# Reading a nanobody interface, one trial at a time

The target is an SSI family serine proteinase inhibitor from Planosporangium, possibly a single domain of it: MTAPSAATLSAARTTLLLTAARGEDGDRVDRTAVLTCAPAGGTHPAASQACGELSSVAGEVAALSEGSGSCILMYDPVTVTLRGWWQGEEKYFRATYSNSCVLHRQTHAVFDF

The starting binder is a 125-residue nanobody: QVQLVESGGGSVQAGGSLRLSCAASGYTLSDKFMGWFRQAPGKEREGVAALYDLFSFTYYADSVKGRFTVSLDNAKNTVYLQMNSLKPEDTALYYCAAAERVLGRPGEPDDYDYWGQGTQVTVSA

Computed backbone of the complex, before any changes:
């Protein structure tokens, strides 16, 4: 799959920039991905799954159900953001998780990039 | 054909300010990842700031946070780097860069596809 172009991004009604940064502040962004939905695409390695999970909650990351499994109680925080448009409406989400295991349990594939 | 042209470099005393410009042709900047990089003699090229205007996203290296500001003028298809409180360690050749594809690492030169020729910034003590 080629990287999305400006024309591809403009044609998608759901176009999001996802970011991850080590720490609580979100200032040291070291990973980004573009996610499009309907059609699923962008640079997200699991775009179809992430789109499906977000669709189940109408793009509200905070509403995702916590997954199963346990995480080691290690504080190695990661701060994530989601911004852009979900079906034409502006969306913004920001949260800090105590470590990457907790991030994955809470957000599933959405921030797995 | 994409062409990026930097301007605005020069010499300034420590504590001074400069504004760099990067004008693009053949390429619309508002929906692209844009980055500013710098390279001092004997050092590797390092990311300074990045902008993805479509998503209102900015990134700054720790060494320039609070001093440098990246912005875009859509009408002129030009990205700017406002550099305030300049220090001698900011002396470098400054490049603008653009990614045709959306990249994963805003400060990583390998993730950018197009590069300008650079503009020199020299900060004297």
């Amino acid at each position: 799959m080629t990287a999305p172009s400006a024309a591809t991004l403009s044609a998608a009604r759901t176009t999001l920039l996802l970011t991850a940064a080590r720490g609580e502040d979100g200032d040291r962004v070291d990973r980004t991905a573009v996610l499009t939905c309907a059609p699923a695409g962008g640079t997200h390695p699991a775009a179809s799954q992430a789109c499906g999970e977000l669709s189940s909650v109408a793009g509200e990351v905070a509403a995702l159900s916590e997954g199963s499994g346990s995480c080691i109680l290690m504080y190695d925080p990661v701060t994530v953001t989601l911004r852009g448009w979900w079906q034409g409406e502006e969306k913004y989400f920001r949260a800090t998780y105590s470590n990457s295991c907790v991030l994955h349990r809470q957000t599933h594939a959405v921030f797995d990039f | 054909q994409v062409q990026l042209v930097e301007s605005g470099g020069g010499s300034v005393q420590a504590g001074g300010s400069l504004r760099l410009s990067c004008a693009a042709s053949g390429y619309t900047l508002s929906d692209k990842f844009m980055g500013w990089f710098r390279q001092a003699p004997g050092k590797e090229r390092e990311g300074v700031a990045a902008l993805y205007d479509l998503f209102s996203f900015t990134y700054y290296a720790d060494s320039v946070k609070g001093r440098f500001t990246v912005s875009l003028d859509n009408a002129k298809n030009t990205v700017y780097l406002q550099m305030n409180s300049l220090k001698p360690e900011d002396t470098a050749l400054y490049y603008c860069a653009a990614a045709e594809r959306v990249l994963g690492r805003p400060g990583e030169p390998d993730d950018y596809d197009y590069w300008g020729q650079g503009t020199q910034v020299t900060v004297s003590a």

The site covers target strand residues Thr15 to Leu17, Thr19, Asp30 to Val34, Thr36 and Arg83, plus loop residues Asp27 to Val29, Gly42, Thr43, Gly84 and Trp85. Numbering is sequential along each chain, not by an antibody scheme.

Every structure and outcome here comes from computation rather than measurement. Each trial makes replacements in the binder and is compared with the current lead, initially the starting design.

## Trial 1

Should the combination of Asp31Tyr, Leu54Tyr, Phe55Leu and Leu103Ile be avoided?

Prediction: Yes, modelled binding drops sharply. Originally, Asp31 in CDR1 touches target Ala6, and the backbone of Leu103 in CDR3 hydrogen-bonds to target Thr32. In CDR2, Leu54 rests on target Trp85, while Phe55 lies against target Thr15 to Leu17 and Arg83 to Trp85. The variant cannot be placed reliably, and no single replacement can be blamed.

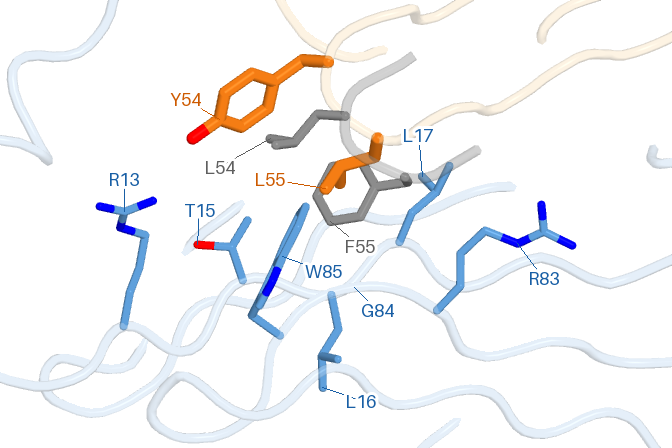
Phe55Leu and Leu54Tyr near target Leu17, Arg83 and Trp85, with old side chains gray, new ones orange and target residues blue. These views use one predicted model apiece and draw its polar contacts as dashes; the text counts only contacts that most of the models share.

## Trial 2

Does Phe55Lys impair binding to the target?

Prediction: Yes, computed binding is severely impaired, and no dependable complex emerges. A flexible, positively charged chain probably makes a poor substitute for a flat, nonpolar ring lying between target Leu17, Trp85 and the likewise positive Arg83.

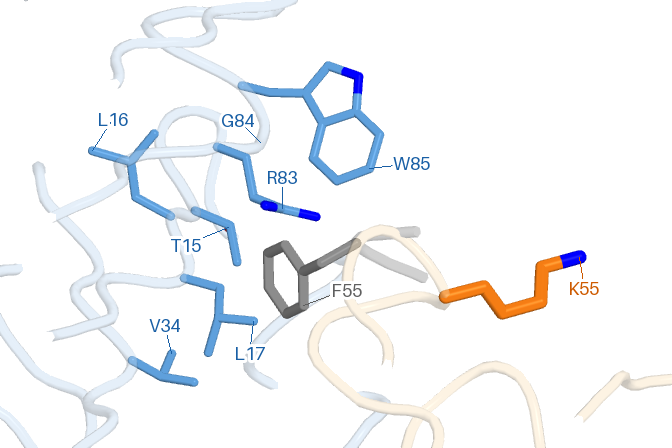
Phe55Lys, laid onto the earlier pose, near target Leu17, Arg83 and Trp85.

## Trial 3

Is Tyr52Leu an improvement or a regression over the current lead?

Prediction: Neither; it is expected to perform on par. Leucine at this CDR2 position touches target Leu17 just as tyrosine does, suggesting that hydrophobic bulk is enough here. The current lead keeps Tyr52.

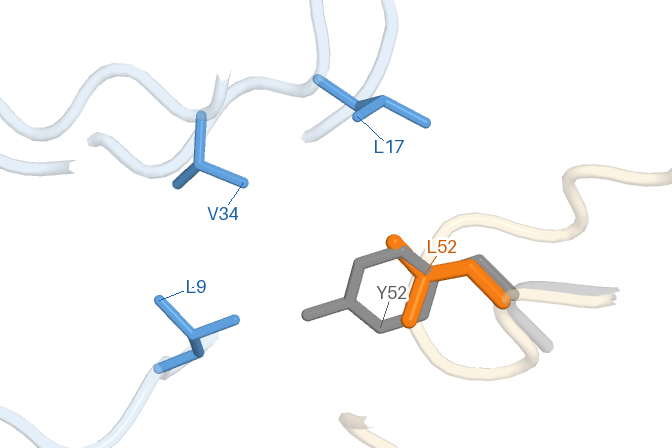
Tyr52Leu beside target Leu9, Leu17 and Val34.

## Trial 4

Does Phe55Tyr confer improved recognition of the target?

Prediction: No, modelled recognition is far worse, and the binder's placement becomes uncertain. Tyrosine adds only a hydroxyl, so the patch around target Leu17 and Trp85 may accommodate extra size or polarity poorly.

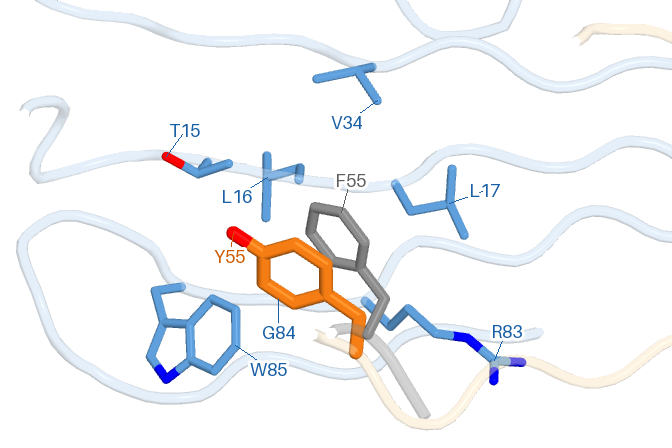
Phe55Tyr, laid onto the earlier pose, near target Thr15, Leu17 and Trp85.

## Trial 5

Should the combination of Met34Thr, Glu100Arg, Leu103Asn and Arg105His be avoided?

Prediction: No, it boosts computed binding, and all four replacements enter the current lead. In CDR3, Leu103's backbone bond to target Thr32 gives way to Asn103 touching target Thr43 and hydrogen-bonding to its backbone. Where Arg105 only grazes target Asp30, His105 rests against it and forms a backbone-to-backbone hydrogen bond. Neither Thr34 in CDR1 nor Arg100 in CDR3 makes lasting contact.

Elsewhere, binder Phe33 takes over from Tyr52 on target Leu17, binder Arg101 reaches target Thr43, and binder Pro106 reaches target Thr32. A better-seated CDR3 is a plausible explanation, but the credit belongs to the group.

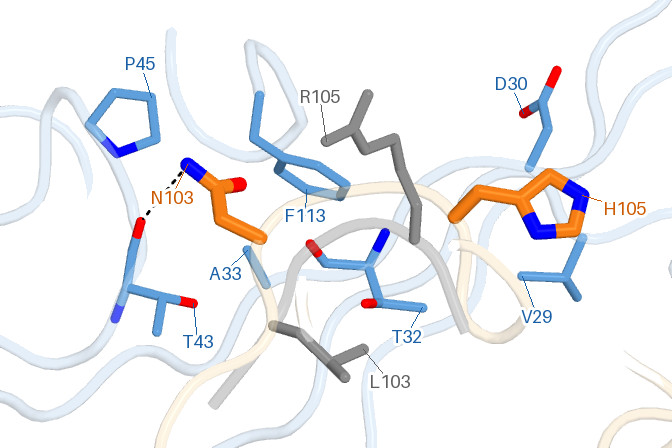
Leu103Asn and Arg105His near target Asp30, Thr32 and Thr43, with the old binder laid onto the new pose.

## Trial 6

Does Arg101Leu impair binding?

Prediction: Yes, modelled binding is impaired. Arg101 in CDR3 touches target Thr43 and hydrogen-bonds to the backbone of target Gly42. Leucine keeps the first contact, but its side chain cannot form hydrogen bonds. That loss probably outweighs a new contact between binder Leu54 and target Leu9.

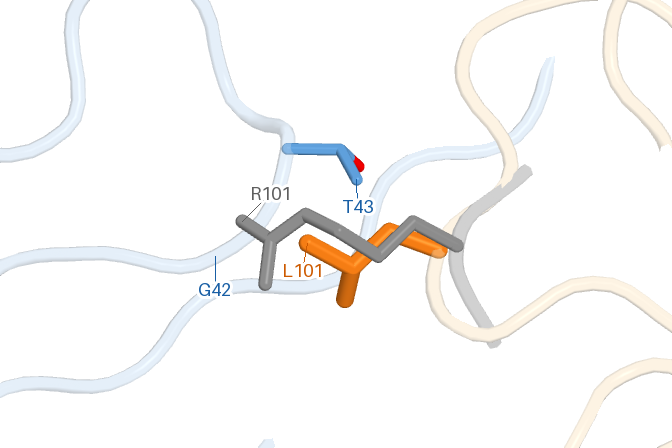
Arg101Leu beside target Gly42 and Thr43.

## Trial 7

Is the variant with Tyr52Arg, Arg100Gln, Arg101Met and Pro106Leu an improvement or a regression?

Prediction: A large regression in expected binding, with no trustworthy placement. In the current lead, Tyr52 brushes target Leu17 and Val34, Arg100 has no stable partner, Arg101 bonds to target Gly42, and Pro106 lies on target Val29 and Thr32. Adding charge beside hydrophobic residues, removing a hydrogen-bond donor and loosening CDR3 could each contribute.

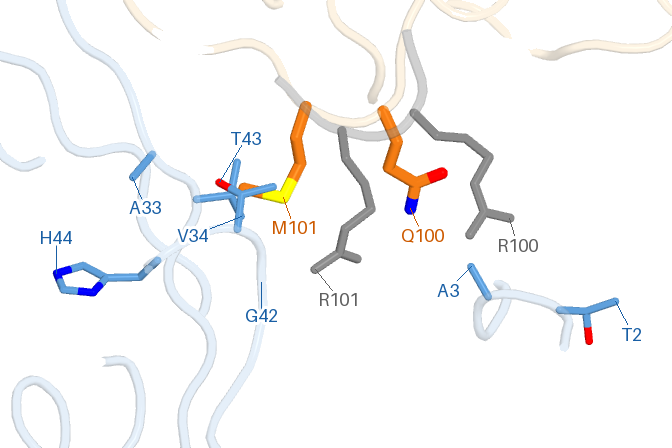
Arg101Met and Arg100Gln, laid onto the earlier pose, near target Val34, Gly42 and Thr43.

## Trial 8

Does Val102Ala confer improved recognition?

Prediction: Yes, computed recognition improves, and Ala102 joins the current lead. Valine's backbone hydrogen-bonds to target Thr43, which alanine only skims, and binder Arg101 also eases off that residue. However, binder Arg100 gains a hydrogen bond to target Thr32, and binder Asn103 now meets target Ala33 and Phe113. The smaller side chain may give its CDR3 neighbours room to settle.

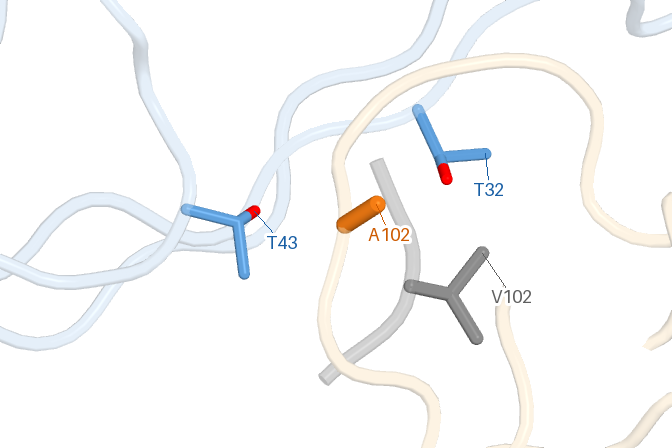
Val102Ala beside target Thr32 and Thr43.

## Trial 9

Should Gly104Asp be avoided?

Prediction: Yes, modelled binding drops steeply. Gly104 in CDR3 hydrogen-bonds through its backbone to target Thr32, and aspartate preserves those bonds. Its neighbours shift, though: Arg100 loses its bond to target Thr32, and Asn103 loses its contact with target Ala33 and its bond to target Thr43. New contacts, from binder Ala102 to target Val34 and from Asn103's backbone to target Thr32, do not compensate. The loop may need glycine's compactness or backbone freedom.

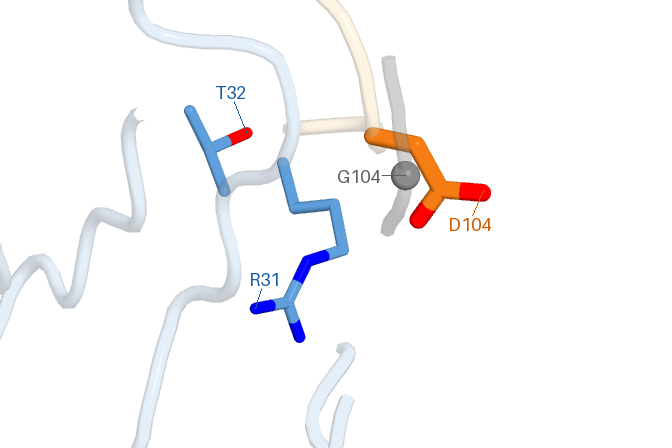
Gly104Asp beside target Arg31 and Thr32.

## Trial 10

Does Gly104Glu impair binding?

Prediction: Yes, computed binding is greatly impaired. Glutamate keeps one kind of hydrogen bond to target Thr32 but loses glycine's backbone-to-backbone pairing. Binder Ala102 again reaches target Val34, while Arg100 lets go of target Thr32 and Asn103 leaves target Ala33 and Phe113. A longer acidic side chain seems to fit no better.

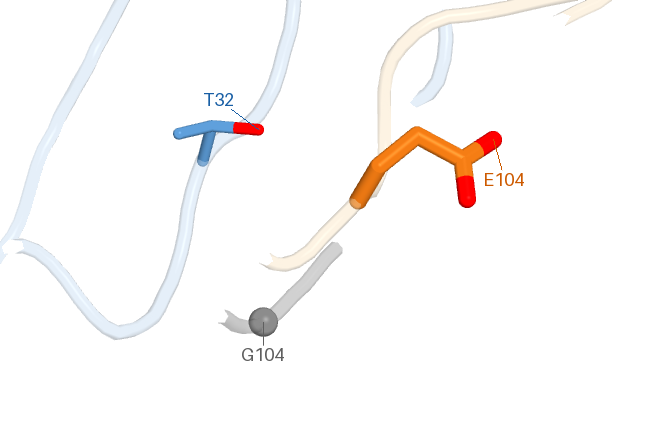
Gly104Glu beside target Thr32, with the old binder laid onto the new pose.

## Trial 11

Is Gly104Thr an improvement or a regression?

Prediction: A regression in expected binding, though milder than with the acids. Threonine retains only the backbone-to-backbone bond with target Thr32. Binder Tyr52 gains target Val34, but Arg100 and Asn103 lose the same contacts as with glutamate. Since a neutral residue also costs something, having a side chain here is probably the problem, with negative charge perhaps adding to it.

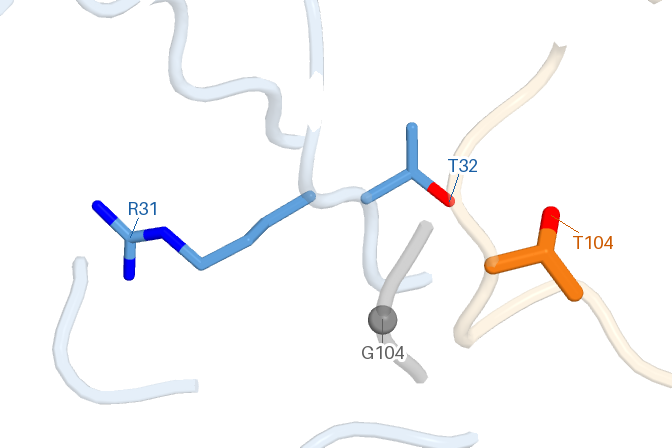
Gly104Thr beside target Arg31 and Thr32.

## Trial 12

Does Pro106Trp confer improved recognition?

Prediction: No, modelled recognition worsens greatly, leaving no reliable arrangement of the two proteins. Proline's compact ring sits on target Val29 and Thr32 and restrains the CDR3 backbone. Tryptophan may be too bulky, and it also removes that restraint.

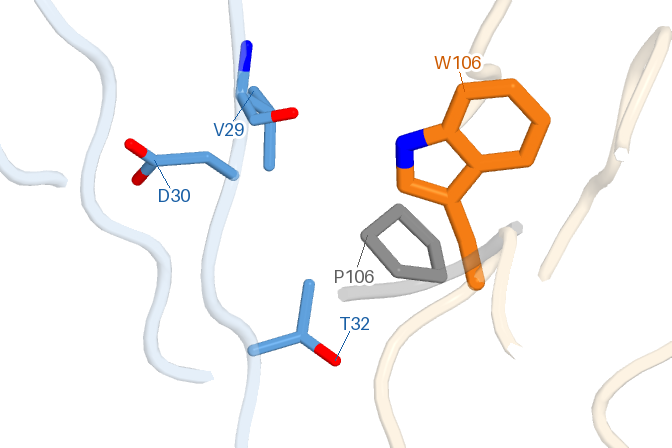
Pro106Trp, laid onto the earlier pose, near target Val29, Asp30 and Thr32.

## Trial 13

Should Phe55Tyr be avoided in the current lead, with its altered CDR3?

Prediction: Yes, computed binding again falls sharply. This time the variant can be placed: tyrosine keeps phenylalanine's contacts and adds a hydrogen bond to target Thr15, while binder Asn103 loses its bond to target Thr43. These small changes do not explain so large a drop. An extra hydrogen bond does not guarantee a better design.

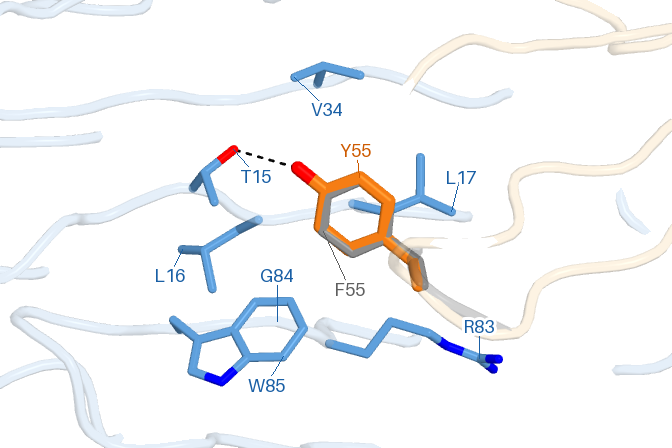
Phe55Tyr among target Thr15, Leu17, Arg83 and Trp85.

## Trial 14

Does Tyr59Met impair binding?

Prediction: Yes, expected binding is heavily impaired, and the complex cannot be modelled with confidence. Tyr59 in CDR2 only grazes target Val29, so direct contact hardly explains this. Its ring may instead support the binder's own structure.

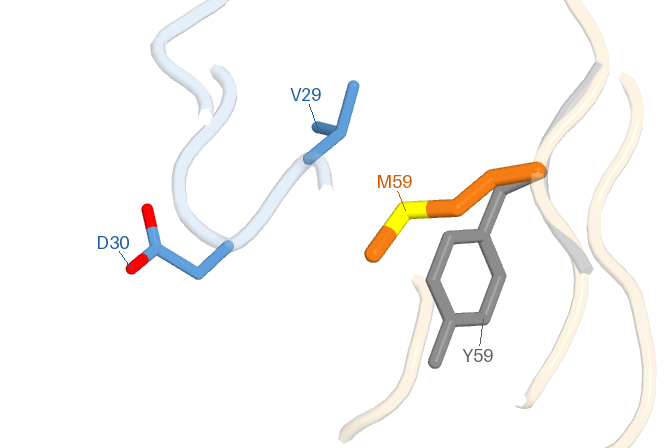
Tyr59Met, laid onto the earlier pose, near target Val29 and Asp30.

## Trial 15

Is the variant with Phe55Gly, Phe57Leu, Arg101Lys and Gly104Thr an improvement or a regression?

Prediction: A large regression in modelled binding, with the binder's position unresolved. It removes both Phe55's ring and that of Phe57, which covers target Leu17, Thr19 and Val29. It also alters Arg101, now only skimming target Thr43, and Gly104, which bonds to target Thr32. Gly104Thr is unfavorable alone, but the separate effects of the other three are unknown.

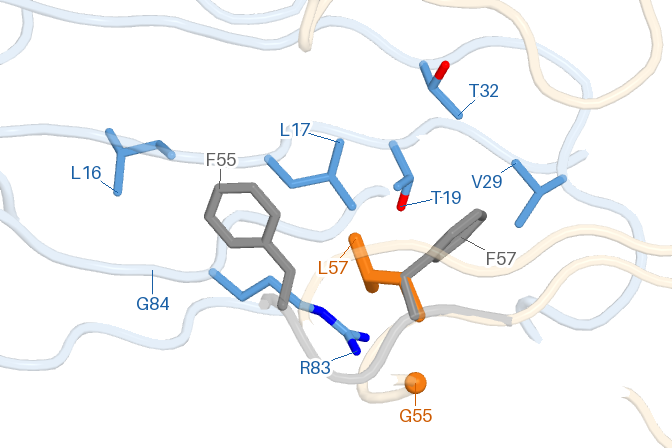
Phe57Leu and Phe55Gly, laid onto the earlier pose, near target Leu17, Thr19, Val29 and Arg83.

## Trial 16

Does Leu54Ile confer improved recognition?

Prediction: No; computed recognition is essentially unaffected. Isoleucine rests on target Trp85 as leucine does, and binder Asn103 loses its contact with target Phe113 at no apparent cost. Either branched hydrophobic side chain seems to suit this spot. Leu54 stays.

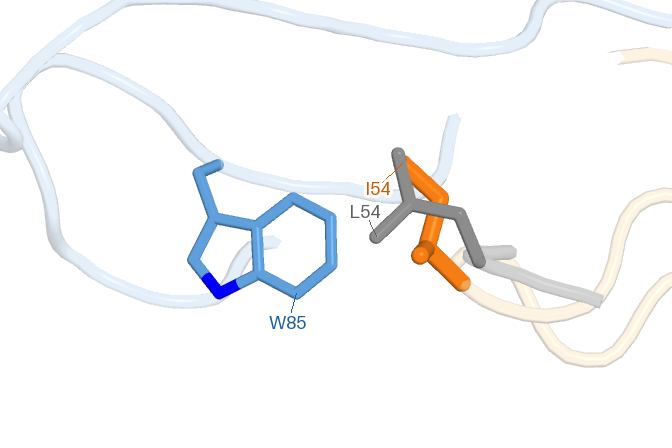
Leu54Ile against target Trp85.

## Trial 17

Should Phe55Gln be avoided?

Prediction: Yes, modelled binding drops a long way, and no convincing complex forms. Glutamine is neutral, so charge cannot be the whole difficulty at this position. Its polar amide probably cannot replace a broad ring against target Leu17 and Trp85.

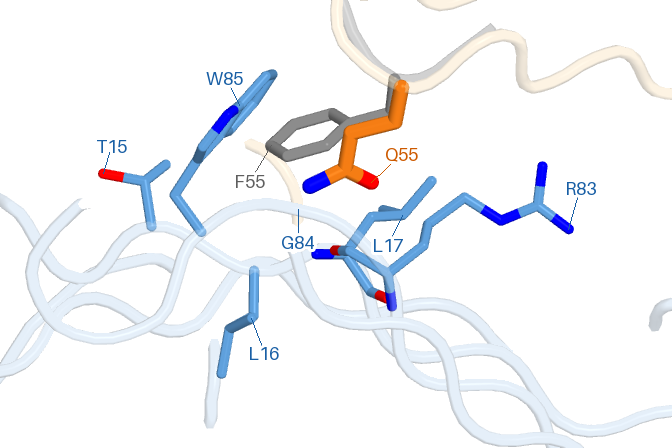
Phe55Gln, laid onto the earlier pose, near target Leu17, Arg83 and Trp85.

## Trial 18

Does Phe55His impair binding?

Prediction: Yes, computed binding is badly impaired, again without a dependable placement. Histidine is aromatic, but smaller and more polar. Together with lysine, tyrosine and glutamine, it suggests that this patch favors both phenylalanine's shape and its nonpolar character.

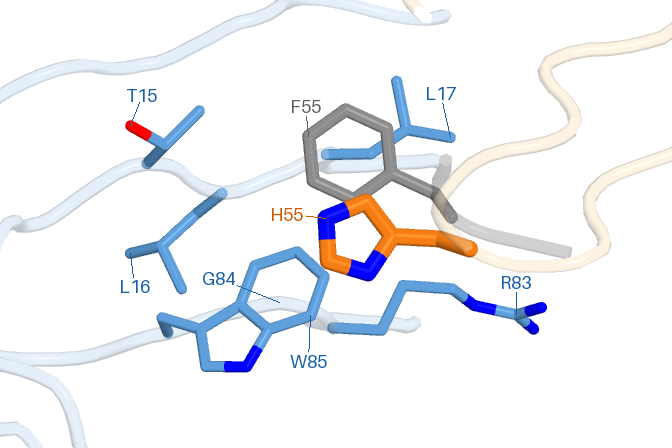
Phe55His, laid onto the earlier pose, near target Leu17, Arg83 and Trp85.

## Trial 19

Is Phe33Ile an improvement or a regression?

Prediction: An improvement in expected binding, so Ile33 enters the current lead. Phe33 in CDR1 touches target Leu17 and Thr32, whereas isoleucine makes no lasting contact. Binder Tyr52 now settles on target Leu17 and Val34, and binder Arg101 returns to target Thr43, perhaps because removing the ring frees space.

Meanwhile, binder Arg100 loses its bond to target Thr32, and Asn103 loses its contact with target Ala33 and its bond to target Thr43. The same losses accompany Gly104Asp, so they cannot by themselves explain that result.

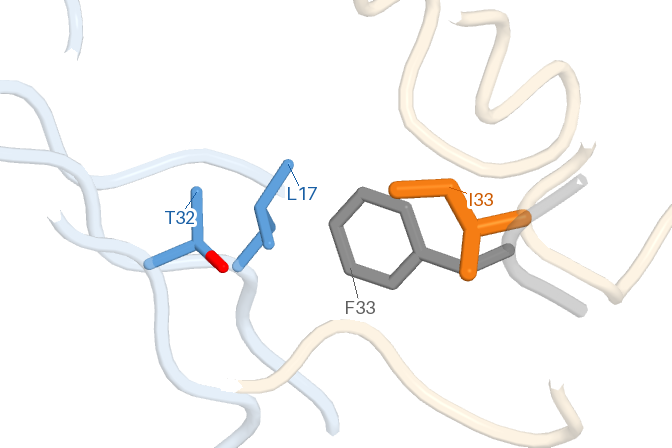
Phe33Ile near target Leu17 and Thr32.

## The final design

The best design overall carries Phe33Ile, Met34Thr, Glu100Arg, Val102Ala, Leu103Asn and Arg105His. It is predicted to bind far better than the starting nanobody, and its interface is modelled with confidence.

Final sequence: QVQLVESGGGSVQAGGSLRLSCAASGYTLSDKITGWFRQAPGKEREGVAALYDLFSFTYYADSVKGRFTVSLDNAKNTVYLQMNSLKPEDTALYYCAAARRANGHPGEPDDYDYWGQGTQVTVSA

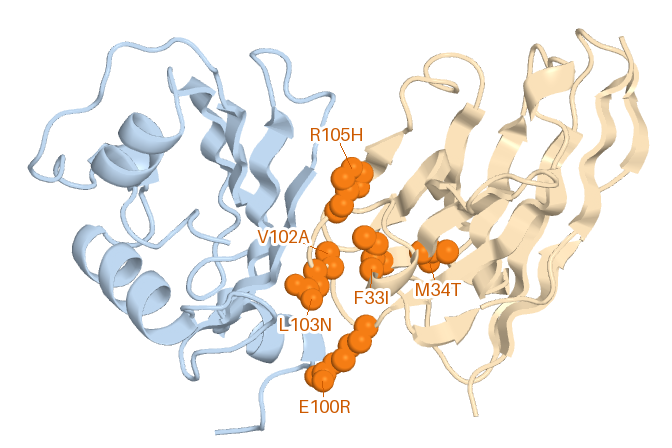
The whole final complex, with the target pale blue, the binder pale orange and side chains that differ from the start as orange spheres.

## What this target wants from a binder

The predictions favor a hydrophobic CDR2 built around Phe55, which spans target Thr15 to Leu17 and Arg83 to Trp85. Leucine or isoleucine suits binder position 54, against target Trp85. Tyr52 covers target Leu17 and Val34, though leucine performs comparably in the starting design. Binder Phe57 lies on target Leu17, Thr19 and Val29, Ser56's backbone bonds to target Arg83, and framework Asp62 forms a salt bridge with target Arg28; none of these three is tested alone.

In CDR3, the predictions favor close backbone contact. Ala102 bonds to target Thr43, Asn103 and Gly104 bond to target Thr32, His105 rests on target Asp30, and Pro106 fits against target Val29 and Thr32. Arginine is preferred over leucine at binder position 101, beside target Gly42 and Thr43. Smaller side chains are favored at binder positions 33 and 102, apparently by making room for their neighbours.

The predictions argue against polar or charged substitutes for Phe55, even tyrosine; against side chains at 104, especially acidic ones; against tryptophan at 106; and against exchanging Tyr59 for methionine, however slight its contact with the target looks.